# Fitting a minibinder to a DUF7271 protein from Glycine soja

The binder covers a greasy helix face near the target's C-terminus and reaches onto neighbouring strands, with arginines along the border. The target is a DUF7271 domain-containing protein from Glycine soja, and the binder has 65 residues.

Target sequence: MSTQSSFFSNAGPSNMMARTRFTVAFRVQKNIIEVLLTYHRQWRPYYPTYVLFDYNGTKHFVRVCKYGTRCFFADGLKEFRRTHDINDSVIIQFFAASKDTSLEVGIMGPILRQTCRRFFQQQL

Starting binder: MKGYSKEQKFMVLFFLLQIMAEDKKEALELYEMFKKTGMSVEEFVKNMEKLSGLDFSEFVEQYLN

Every structure and binding outcome here is computed, with no experiment behind it. Each round swaps binder residues in the parent sequence, meaning the best design so far, and is judged against that parent.

## Binder helices along the target's strands

Round 1 is Leu17Asn, in the first helix, where leucine has no steady target contact. Predicted binding goes up, and Asn17 joins the parent sequence. Its backbone hydrogen-bonds to target Arg27, while binder residues 18 to 20 gain backbone pairing with target Ala25, Leu112 and Arg113. Asparagine probably helps this stretch adopt a shape that pairs well.

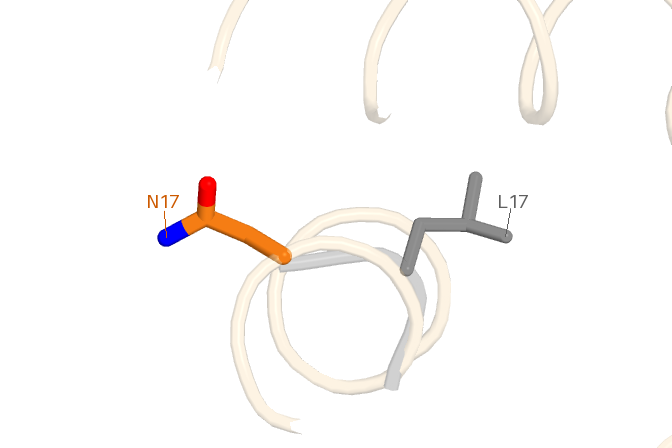
Leu17Asn, old side chain gray and new one orange, with no target residue (blue in other close-ups) near enough to draw. Here and below, any dashes link polar atoms that lie close in one sampled model; the text follows the consensus of the predictions, so the two can differ.

Round 2 combines Ile19Lys and Lys36Leu. Ile19 rests on target Thr23, Val24 and Ile91 and pairs its backbone with Leu112; Lys36, in the second helix, touches target Leu124. The result is a large predicted affinity loss, with no reliable placement of the binder. Burying lysine's charge is a plausible cause, though the swaps cannot be separated.

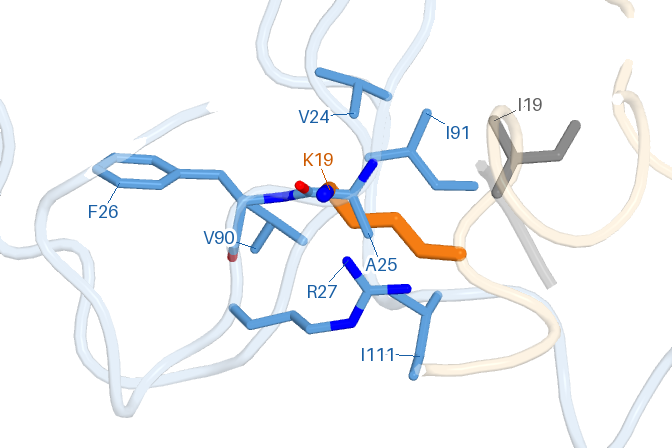
Ile19Lys on the parent's pose, near target Val24, Ala25, Ile91 and Ile111.

Round 3 tries Glu58Asp in the fourth helix, where glutamate leans on target Arg21. With this swap, modelled affinity rises, so Asp58 is carried forward. It hydrogen-bonds to the backbone of target Thr23 and touches Leu36, and binder Gln62 picks up the backbone of target Leu37. The shorter acid seems to seat this helix better.

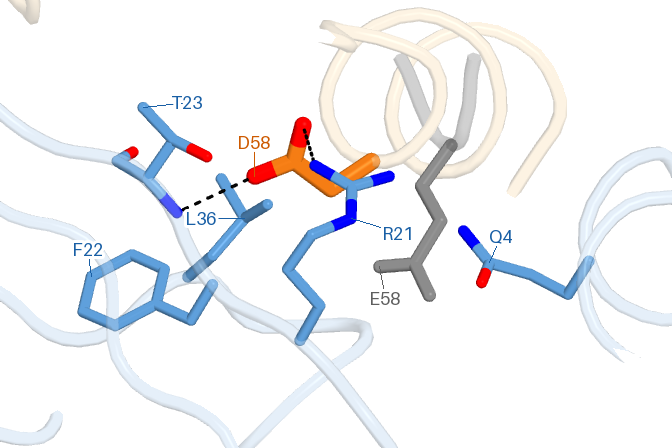
Glu58Asp with target Arg21, Thr23 and Leu36.

Round 4 is Leu16Glu, replacing a first-helix leucine that only grazes target Cys116. Predicted binding goes down sharply. The binder shifts, Glu16 takes over Asn17's backbone bond to target Arg27, and Gln18 loses its pairing with target Ala25. The new acid forms no salt bridge, so its charge may go uncompensated in this setting.

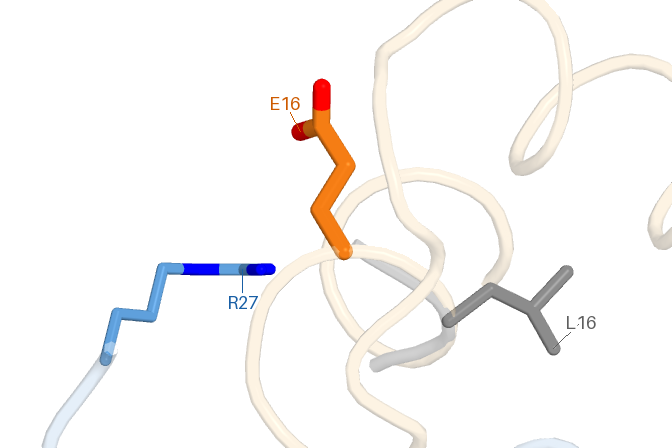
Leu16Glu beside target Arg27.

## The loop beside the arginines

Round 5 pairs Ala21Glu with Asn47Leu. Ala21's backbone bonds to target Arg27, and Asn47, in the third helix, lies against target Phe119. This variant gives a large predicted affinity loss. Both contacts survive, and Glu21 adds a salt bridge to target Arg117, but the binder moves and residues 17 and 18 lose their backbone bonds. That may outweigh the new bridge; neither swap can be blamed individually.

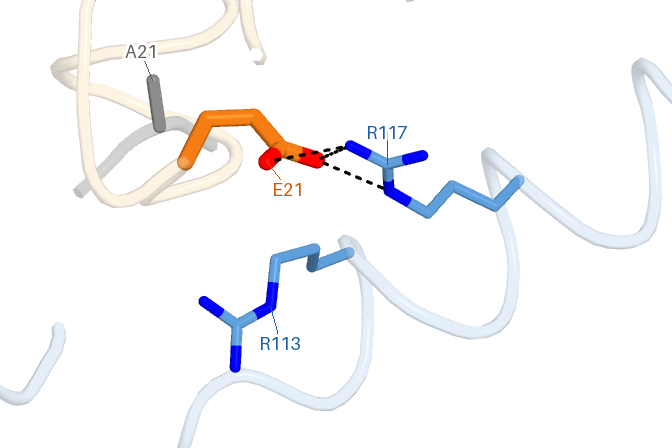
Ala21Glu with target Arg113 and Arg117.

Round 6 brings Glu22Asp and Lys36His. Glu22 hydrogen-bonds to target Ser89, touches Ile111 and bonds through its backbone to Arg27; Lys36 rests on target Leu124. Should the binder carry both, its affinity is expected to fall. Asp22 keeps Ser89 and bridges to target Arg113 but drops the other contacts, while His36 hardly reaches Leu124. Lost reach at either position could be responsible.

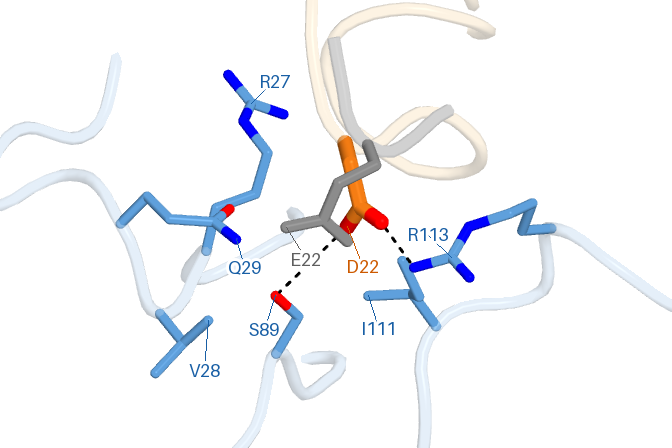
Glu22Asp among target Arg27, Ser89, Ile111 and Arg113.

Round 7 changes the same glutamate alone, with Glu22Asn. Computed binding drops steeply. Asn22 keeps only the backbone bond to target Arg27, and binder Ile19 loses its pairing with target Leu112. Together with the aspartate variant, this suggests that both length and negative charge help here.

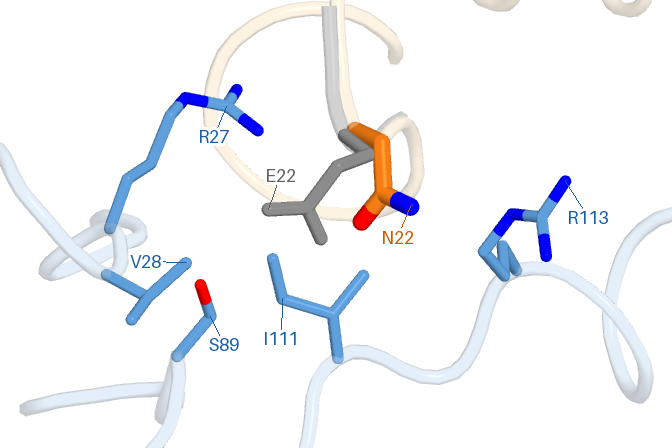
Glu22Asn among target Arg27, Ser89 and Ile111.

Round 8 is Ala21Trp, at the alanine whose backbone holds target Arg27. The prediction is an affinity loss. Trp21 merely brushes Arg27, and Gln18's pairing with target Ala25 goes. As with glutamate, a larger side chain seems to unsettle the neighbouring backbone.

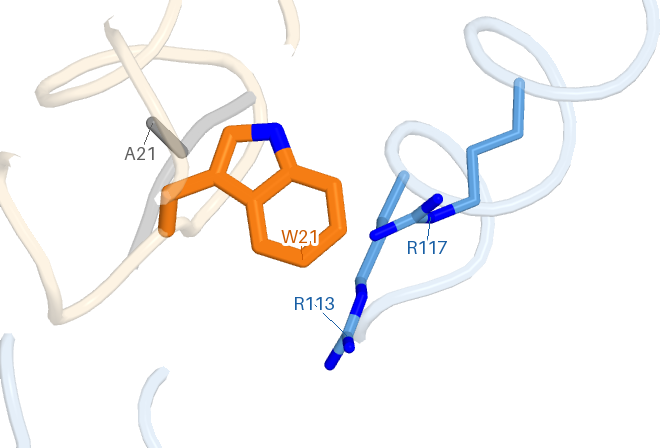
Ala21Trp near target Arg113 and Arg117.

## The hydrophobic contacts

Round 9 tries Phe44Ile in the third helix, where the ring spans target Cys116, Phe119 and Phe120. With isoleucine, predicted affinity falls a long way. Only the Phe120 contact remains, and the binder shifts. A smaller, branched side chain apparently cannot cover this aromatic face.

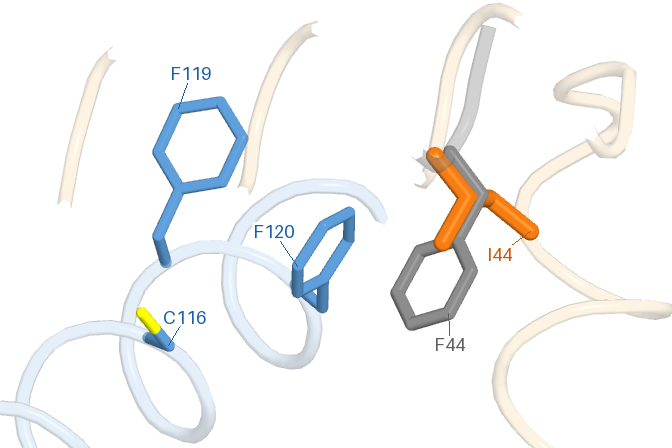
Phe44Ile against target Cys116, Phe119 and Phe120.

Round 10 is Phe59Gly, at a fourth-helix ring lying on target Thr23 and Leu36. Modelled binding goes down heavily. Gly59 makes no lasting contact, the pose changes, and Ile19 slips off target Thr23 and Val24. Glycine likely leaves a cavity and may also weaken the helix.

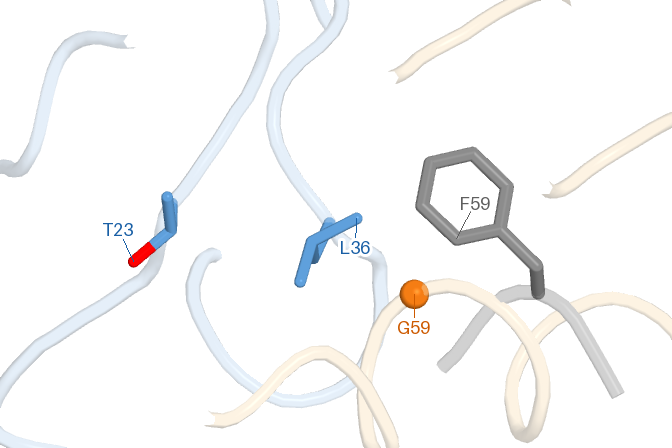
Phe59Gly with target Thr23 and Leu36.

Round 11 tests Phe56Met, a loop position touching target Thr23 and Leu112. This variant shows a predicted affinity loss. Met56 holds neither contact, and Ile19's pairing with target Leu112 disappears. Methionine is still greasy, so the ring's shape and rigidity probably matter.

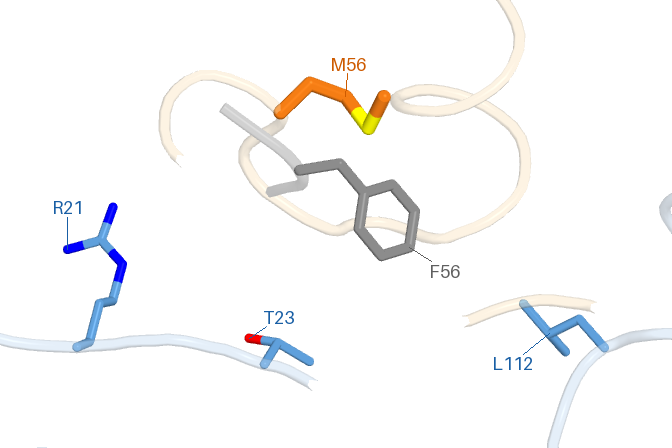
Phe56Met near target Arg21, Thr23 and Leu112.

Round 12 is Met48Arg, where the third helix presses on target Cys116 and Phe119. Should the binder carry it, its affinity is predicted to fall drastically. No dependable complex emerges, presumably because arginine brings charge into a nonpolar patch on an already basic helix.

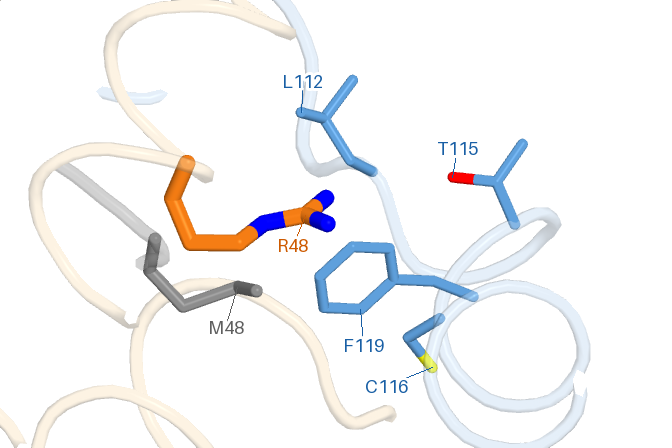
Met48Arg beside target Leu112, Thr115, Cys116 and Phe119.

Round 13 tries Ile19Gln. In this parent, Ile19 touches target Thr23 and Val24 and pairs with Leu112. Predicted binding goes down sharply. Gln19 lies against target Ser89 and Ile91 instead, and residues 17 and 18 lose their backbone bonds. Taken with the lysine variant, this suggests the position needs a hydrophobic side chain.

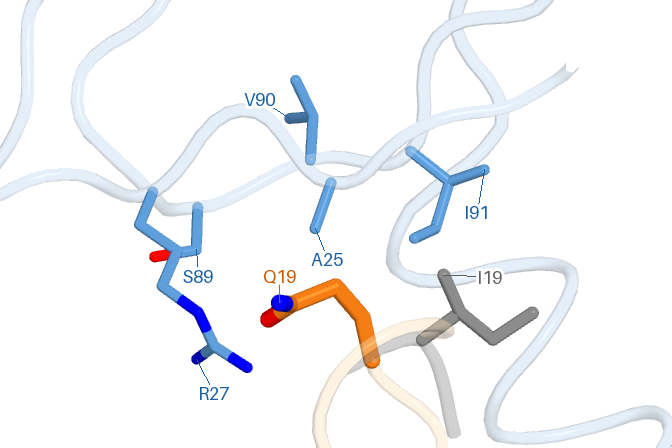
Ile19Gln with target Ala25, Ser89 and Ile91.

## The rim and the first helix

Round 14 is Gln62Ser, in the fourth helix. Gln62 touches target Leu36 and Thr38 and bonds to the backbone of Leu37. The computed result is rough affinity parity, and the parent sequence stays. Ser62 hydrogen-bonds to target Thr38, so one polar contact seems to replace another.

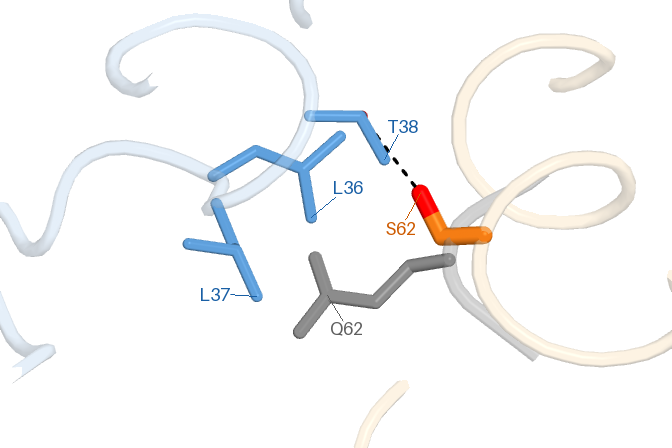
Gln62Ser beside target Leu36, Leu37 and Thr38.

Round 15 combines Leu16Glu with Met20Gly. Leu16 skims target Cys116; Met20, in the loop, rests on target Leu112 and Cys116 and pairs its backbone with Arg113. With both swaps, predicted affinity rises greatly, and both enter the parent sequence. The binder shifts: Glu16 forms a salt bridge with target Arg27, Asn17 replaces Gln18 in pairing with target Ala25, and Gly20 makes only glancing contacts.

Leu16Glu alone did badly on this same parent, so Gly20 makes the difference. Its small size and flexibility probably let the segment settle with the acid against the arginine. Met20Gly is not tested alone.

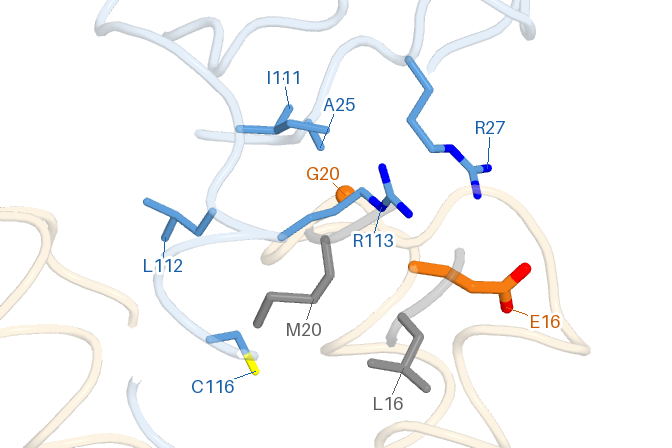
Met20Gly and Leu16Glu with target Ala25, Arg27, Leu112, Arg113 and Cys116.

Round 16 is Glu42Asp, at a third-helix position without steady target contact. Predicted binding essentially stays put, and the swap is not kept. Asp42 is equally uninvolved, which likely explains the tie, although binder Glu61 loses a salt bridge to target Arg41.

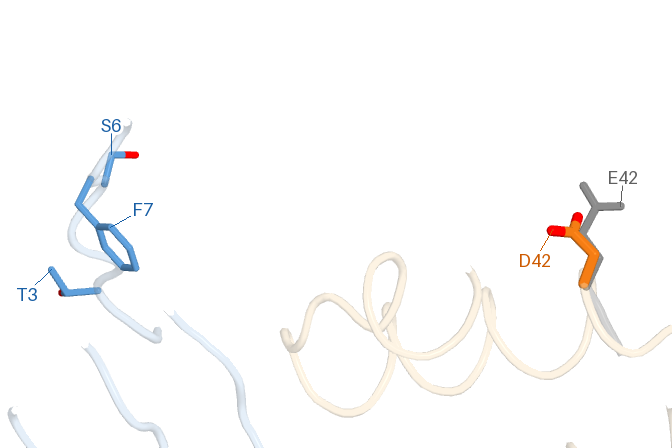
Glu42Asp near target Thr3, Ser6 and Phe7.

Round 17 tries Glu42Asp with Val60Ile in the fourth helix; neither original residue holds the target. The prediction is near parity in affinity, leaving the parent unchanged. Neither replacement engages the target, and such conservative swaps probably disturb little.

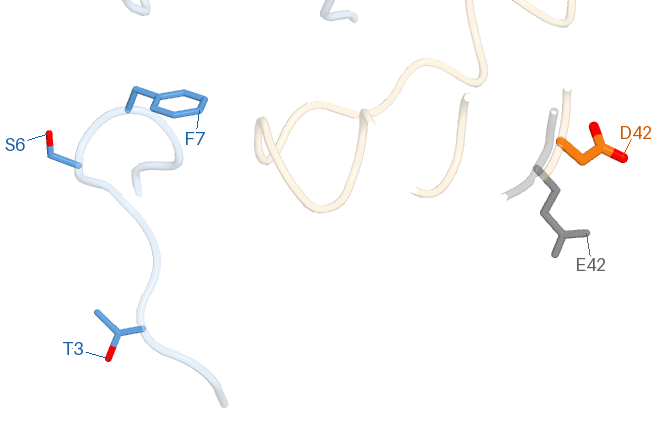
Glu42Asp, from the double swap, near target Thr3, Ser6 and Phe7.

## What the target wants

The best design carries Leu16Glu, Leu17Asn, Met20Gly and Glu58Asp. It is predicted to bind far better than the start, with a confidently modelled interface.

Final binder: MKGYSKEQKFMVLFFENQIGAEDKKEALELYEMFKKTGMSVEEFVKNMEKLSGLDFSDFVEQYLN

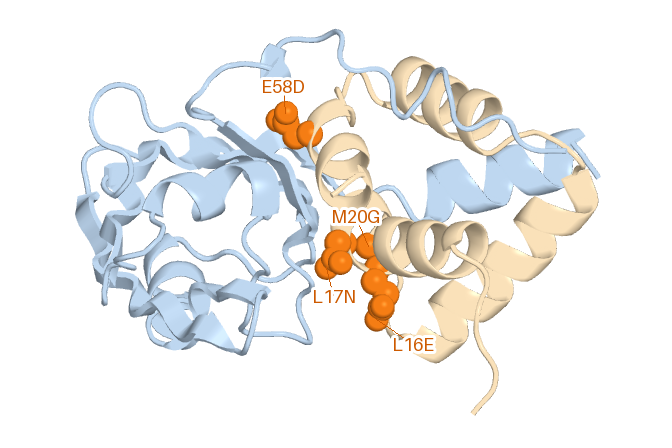
The final complex, target pale blue and binder pale orange, with side chains that differ from the start as orange spheres.

The predictions favor large hydrophobic side chains over target Cys116, Phe119 and Phe120, notably binder Phe44 and Met48, with Phe15, Leu30 and Phe34 alongside. They also favor a nonpolar Ile19, which ends up on target Leu112 and Cys116, and rings at binder positions 56 and 59.

Along the target's Thr23 to Arg27 stretch, they favor backbone hydrogen bonding, supported by Asn17, a small residue at 21, and Glu16 accompanied by Gly20. Acids suit the border: Glu16 meets target Arg27, Glu26 and Glu29 meet Arg117, and Asp58 and Glu61 meet Arg19. Glu22 is preferred over shorter replacements, though it and Phe56 were tested only before the binder shifted, and neither keeps a steady contact afterwards. Positions 42, 60 and 62 tolerate the swaps tried.

On these predictions, avoid charged or polar residues in the greasy centre, removal of the aromatic rings, and bulk in the loop. An added salt bridge is no guarantee of improvement, since its value appears to depend on how the surrounding backbone fits.